Designing a minibinder for pyridoxamine 5'-phosphate oxidase

The target is pyridoxamine 5'-phosphate oxidase from Actinomycetota, possibly a single domain of it: MHAKIDRRFSDPSAKPTPWETTERTLRDAELYWITTVRADGRPHVTPLVGVLHAGALHFCTGLREQKYRNLQAQSALALTTGANTWAAGLDVVVEGVATRLDDNAELQAVADAYVDKYGEVWRFTVGDGVFDDNEGGPAAVFRVDAGKVIAFAKAPHGQTTYAP

The starting binder is a 70-residue minibinder: SMSLRKILRKFREAEANGDEEKKAAAVRAFKEWARRNGLDDDDDDDEGLSEESLVERMKKYIMKYWLLYN

All structures and binding outcomes here are computational predictions, and none has been measured.

What happens when the starting binder takes Lys59→His, Tyr65→Ser, Leu68→Val and Tyr69→His? The round is computed to be favorable, and this design becomes the current lead. In the binder's third helix, position 59 stays without lasting contact, while Ser65 hydrogen-bonds to target Glu135 where tyrosine bonded to Asp133. Val68 keeps leucine's packing against target Cys60, Trp122 and Phe124 and its backbone bond to Gly62. In the tail, His69 preserves the bonds to the backbone of target Gly136 and Gly137. Smaller side chains may fit better here, but no single replacement can be credited.

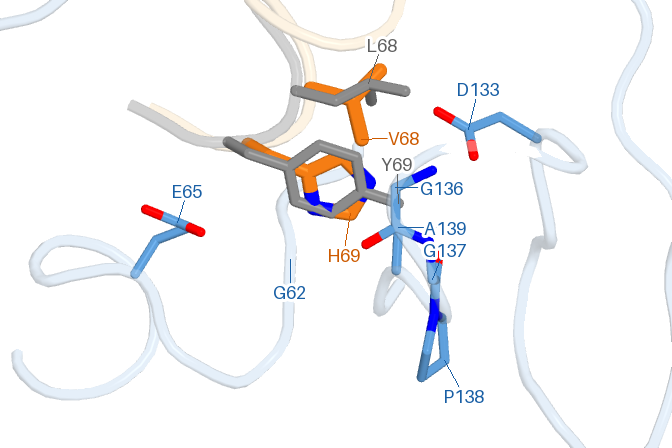
Leu68→Val and Tyr69→His near target Gly62, Gly136 and Gly137, with old side chains gray, new ones orange and target residues blue. These views use one predicted model apiece and draw its polar contacts as dashes; the text follows the consensus of the predictions, so the two can differ.

How do Lys60→Asp, Lys64→Leu and Ser65→His, all in the third helix, fare? Together they are computed to be unfavorable. Position 60 still rests against target Val121. Lys64 lay along target Val121, Trp122 and Phe124 while hydrogen-bonding to the backbone of Val121 and Arg123; leucine retains some packing but cannot supply those bonds. His65 trades target Glu135 for the backbone of Asp133. Losing lysine's polar tip is a plausible cause, though it is not tested alone.

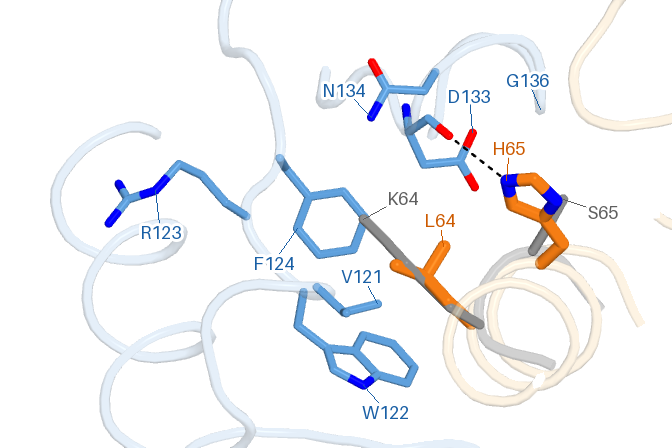
Lys64→Leu and Ser65→His beside target Val121, Trp122, Arg123 and Asp133.

What about Leu4→Gln in the first helix, with Lys60→Arg and Tyr61→Phe in the third? This combination is computed to be unfavorable. Gln4 settles against target Glu135, whereas leucine only grazed Asp133 and Asn134, and positions 60 and 61 both stay on target Val121. Farther away, binder His69 loses its hold on target Gly137. The contacts at the replaced positions do not explain the decline.

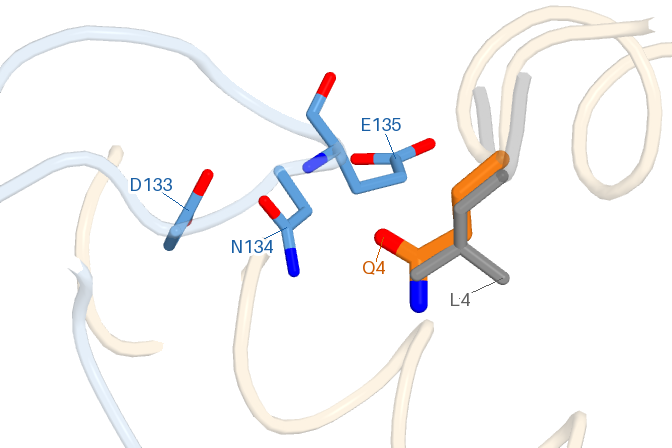
Leu4→Gln near target Asp133, Asn134 and Glu135.

Does the binder's C-terminal residue take well to Asn70→Tyr? The replacement is computed to be unfavorable. Asparagine hydrogen-bonded to target Lys67 through both side chain and backbone. Tyrosine gives up those bonds and leans on target Thr46 and Pro47, while binder Val68 loses target Cys60 and His69 loses its bond to Gly137. A compact amide seems to suit the target's lysine better than a bulky ring that unsettles the tail.

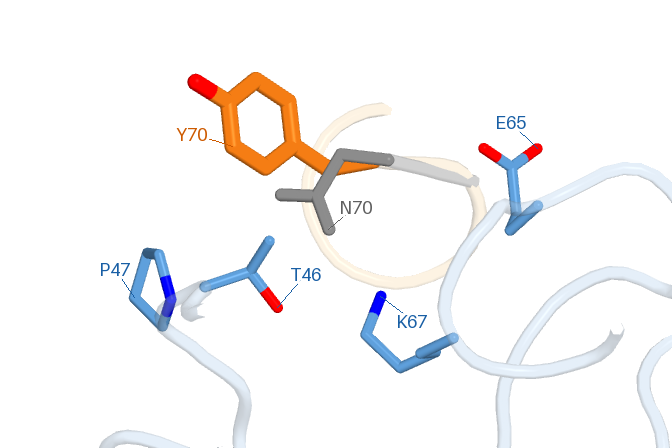
Asn70→Tyr among target Thr46, Pro47, Glu65 and Lys67.

What follows from Leu4→Glu, Arg5→Glu, Lys60→Arg and Lys64→Asn? The set is computed to be strongly unfavorable. No reliable bound arrangement emerges, so only the old contacts can guide an explanation. Binder residues 4 and 5 sat by the target's acidic Asp133–Glu135 loop, which could repel added glutamates. Asparagine may also be too short to reproduce Lys64's packing and backbone bonds around target Val121. Both ideas remain inferences.

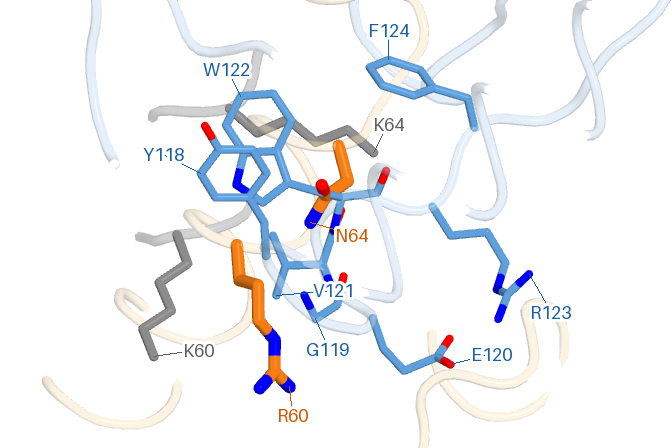
Lys64→Asn and Lys60→Arg, overlaid on the earlier design's pose, near target Val121, Trp122, Arg123 and Phe124.

How does the current lead respond to Leu8→Gln, Leu67→Arg and Asn70→Gln? The result is computed to be strongly unfavorable. The binder's placement becomes too uncertain to read new contacts. Previously, Leu8 in the first helix touched target Glu135, Leu67 in the third packed against Trp122, and Asn70 bonded to target Lys67. Arginine puts a charge at a hydrophobic contact, and glutamine's extra length may misplace the terminal amide, but their effects cannot be separated.

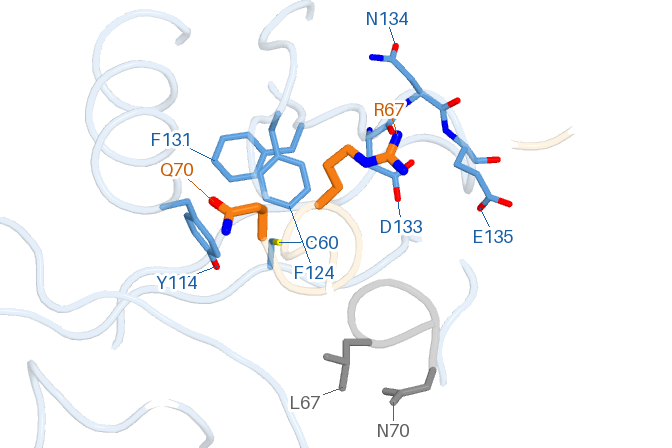
Asn70→Gln and Leu67→Arg, superimposed on the earlier design's pose, with target Cys60, Phe124 and Asp133.

What is the effect of Tyr61→Arg, Lys64→Arg, Leu67→Phe and His69→Val? This round is computed to be strongly unfavorable, and it yields no trustworthy pose. The old residues at 61, 64 and 67 covered target Val121 and Trp122, while His69 bonded to the backbone of Gly136 and Gly137. Valine's side chain cannot hydrogen-bond, and arginine's broad tip may not fit where lysine's did. Which change matters most is unknown.

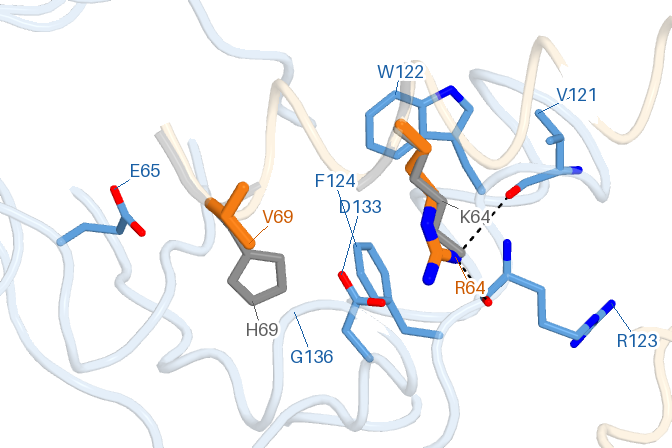
Lys64→Arg and His69→Val with target Val121, Trp122, Phe124 and Gly136.

What does Arg5→Tyr do in the first helix? On its own it is computed to be unfavorable. Arginine lay against target Glu135, which tyrosine hardly reaches. Binder Leu4 takes up contact with that glutamate, but Ser65 loses its bond to it and Val68 leaves target Trp122. A positive side chain probably complements this acidic loop better than a neutral ring.

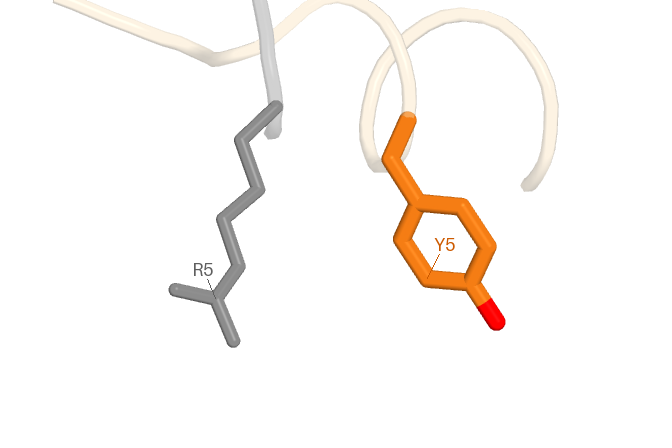
Arg5→Tyr, with the old binder laid onto the new pose and no target residue near enough to draw.

Does Ala34→Leu in the second helix matter? It is computed to be roughly neutral, so the current lead stays. Neither residue makes lasting contact with the target, and the added hydrophobic bulk apparently finds nothing there to cover.

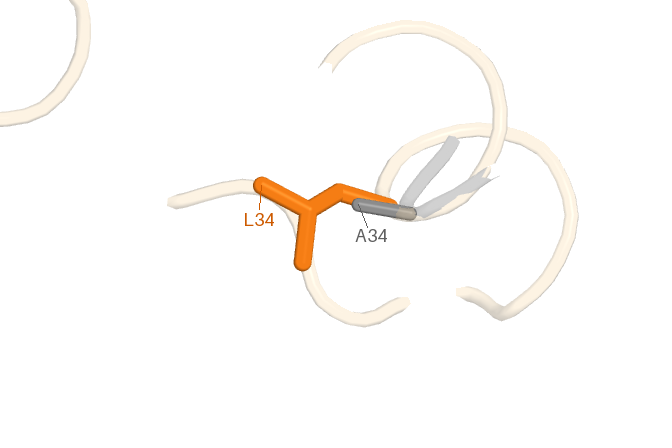
Ala34→Leu, with no target residue close enough to show.

What comes of Leu8→Asn in the first helix? The replacement is computed to be favorable and is carried forward. Leucine packed against target Glu135, while asparagine has no persistent target contact. Instead, the backbone of binder Leu4 and Arg5 now hydrogen-bonds to Glu135, although Ser65 loses its bond to that residue and His69 its bond to Gly136. Removing leucine may let the glutamate approach the start of the helix, where free backbone NH groups suit a carboxylate.

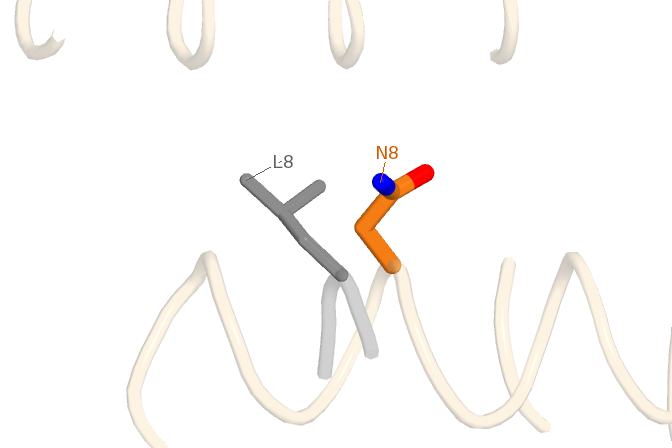
Leu8→Asn, with the old binder overlaid on the new pose and no target residue within drawing range.

How do Lys23→Arg in the second helix, Asp40→Ile in the following loop and Arg57→Leu in the third helix turn out? They are computed to be favorable, giving a new current lead. None of the old residues held steady contact with the target, and of the new ones only Leu57 brushes it, at Val121. Binder His69 even loses its bond to target Gly137. The contacts do not account for the gain, which might arise within the binder's own fold.

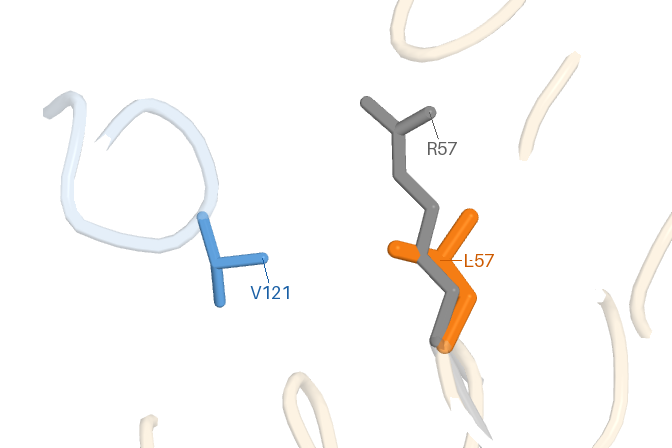
Arg57→Leu near target Val121.

What happens with Tyr61→Leu in the third helix? This change is computed to be unfavorable. Tyrosine packed against target Val121, but leucine scarcely meets it, suggesting that the shorter side chain lacks the necessary reach. Reach may not be the whole story, since phenylalanine kept that contact in an earlier, combined round that was also unfavorable.

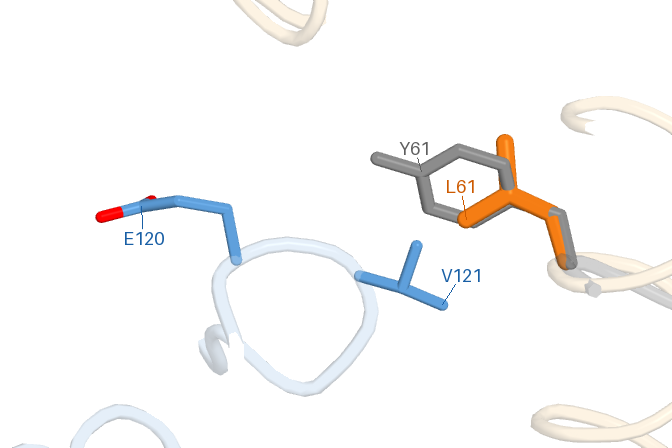
Tyr61→Leu beside target Glu120 and Val121.

And Leu67→Tyr, at the end of the same helix? The outcome is computed to be about unchanged, and leucine is retained. Tyrosine keeps leucine's contacts with target Pro47 and Trp122 and extends to Leu31 and Leu48, but binder Val68 comes away from Trp122. This hydrophobic patch appears to accept a ring, with the extra coverage perhaps offset by the neighbor's loss.

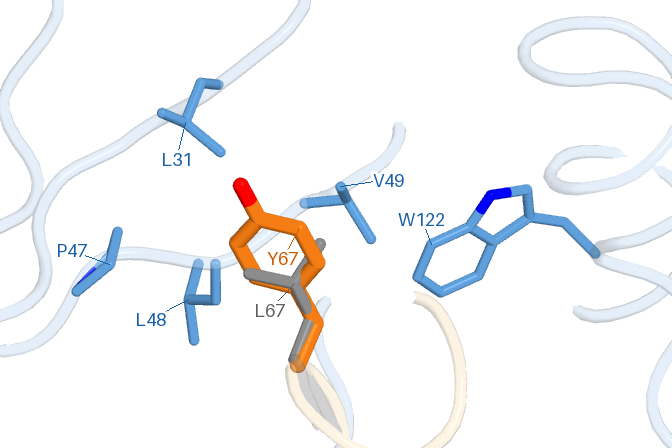
Leu67→Tyr against target Leu31, Pro47, Leu48 and Trp122.

What results from Lys60→Trp, Leu67→Phe and His69→Ser? The combination is computed to be strongly unfavorable. Trp60 remains on target Val121, and Phe67 covers the same patch that tyrosine did. His69, by now bonded to target Asp133 and packed against Gly136 and Gly137, gives way to a serine that only skims target Glu65 and Gly136. Binder Arg5 also loses target Glu135, and Val68 loses Cys60. The missing histidine is the likeliest cause, though the round does not isolate it.

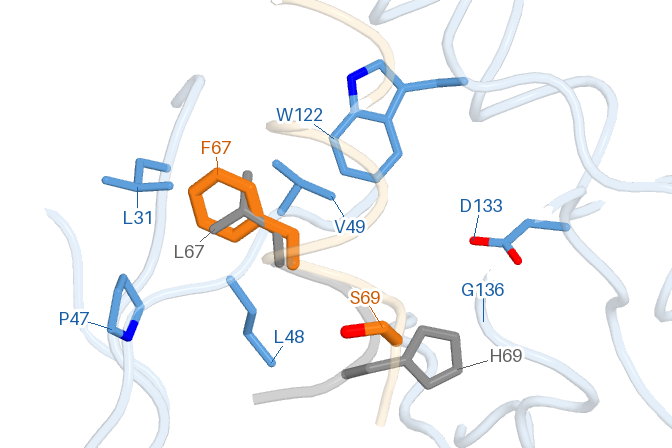
Leu67→Phe and His69→Ser with target Leu31, Pro47, Trp122, Asp133 and Gly136.

How does Asn37→Leu in the second helix fare alongside Tyr61→Arg and Ser65→Thr? The round is computed to be unfavorable. Position 37 still touches target Asn134. Arg61 keeps target Val121 and adds a salt bridge to Asp133, while Thr65 retains serine's current bond to Asp133 but not its packing on Glu135. Meanwhile binder His69 loses its bond to Asp133, and Trp33 leaves target Asn134. The new salt bridge may simply displace an existing partner of the aspartate.

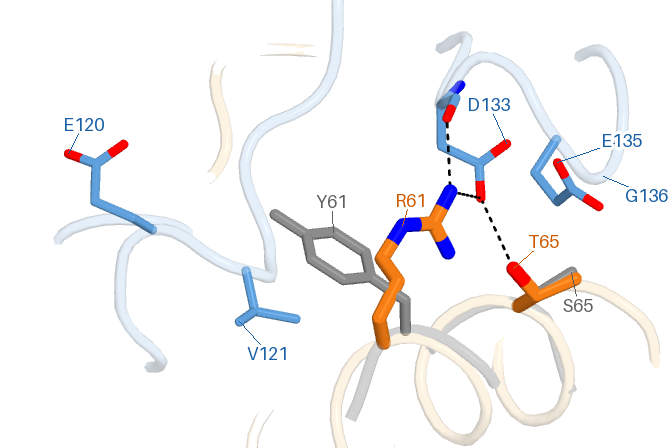
Tyr61→Arg and Ser65→Thr near target Val121, Asp133 and Glu135.

What about Ser65→Tyr, Val68→Ile and His69→Tyr? These replacements are computed to be unfavorable. The tyrosines, both present in the starting binder, give up the hydrogen bonds that Ser65 and His69 made to target Asp133, although Tyr69 bonds to the backbone of Gly137. Ile68 stays on target Trp122 and Phe124 but exchanges Cys60 for Thr61. Together with the first round, this suggests that these positions prefer smaller side chains as a group.

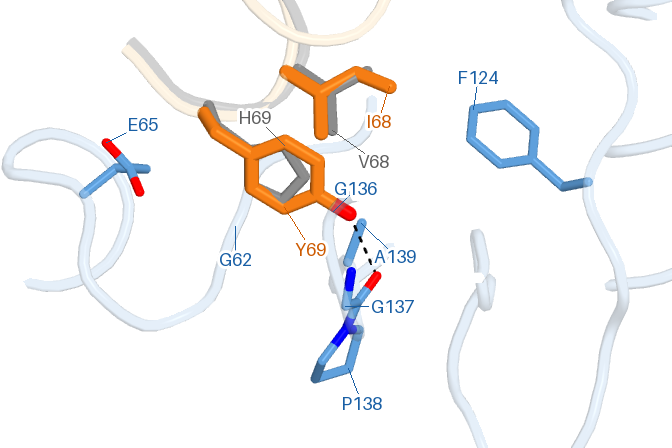
Val68→Ile and His69→Tyr near target Gly62, Phe124, Gly136 and Gly137.

What does the charge reversal Lys60→Glu do? It is computed to be essentially neutral and is not kept. Both residues rest against target Val121, presumably through their nonpolar stems, so the charge at the tip seems to count for little.

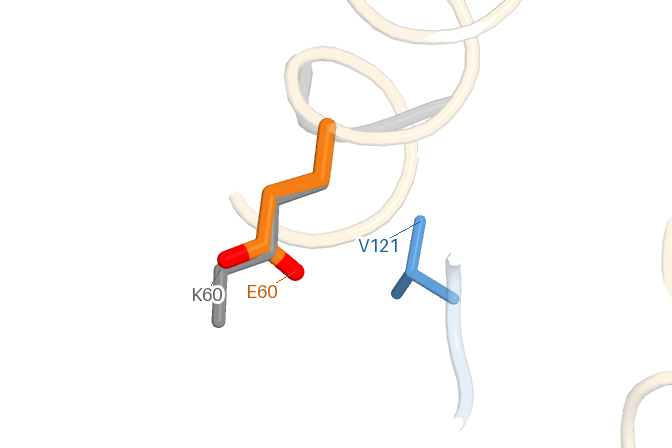
Lys60→Glu beside target Val121.

The best design overall carries Leu8→Asn, Lys23→Arg, Asp40→Ile, Arg57→Leu, Lys59→His, Tyr65→Ser, Leu68→Val and Tyr69→His. It is computed to be far more favorable than the start, with a confidently predicted interface: SMSLRKINRKFREAEANGDEEKRAAAVRAFKEWARRNGLIDDDDDDEGLSEESLVELMHKYIMKSWLVHN

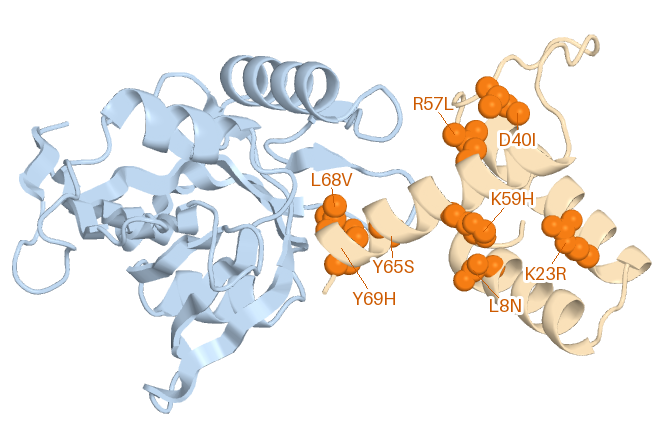
The final complex, with the target pale blue, the binder pale orange and side chains that differ from the start as orange spheres.

The predictions favor an interface carried mainly by the binder's third helix and tail. On the target's hydrophobic surface, they favor Tyr61 reaching Val121, leucine or tyrosine at 67 over Pro47 and Trp122, and a compact Val68 against Cys60, Trp122 and Phe124. Lys64 offers both a nonpolar stem for packing and an amine for the target backbone at Val121 and Arg123. Polar partners complete the site: a small Ser65 and His69 for target Asp133, and Asn70 for target Lys67. In the first helix, the predictions favor Arg5 and a small polar Asn8, with the helix's start meeting target Glu135. Binder position 60 accepts either lysine or glutamate.

Single replacements argue against tyrosine at binder positions 5 and 70 and leucine at 61. Less directly, combined rounds argue against acidic residues at 4 and 5, a charge at 67, added bulk across 65, 68 and 69, and giving up Lys64 or His69.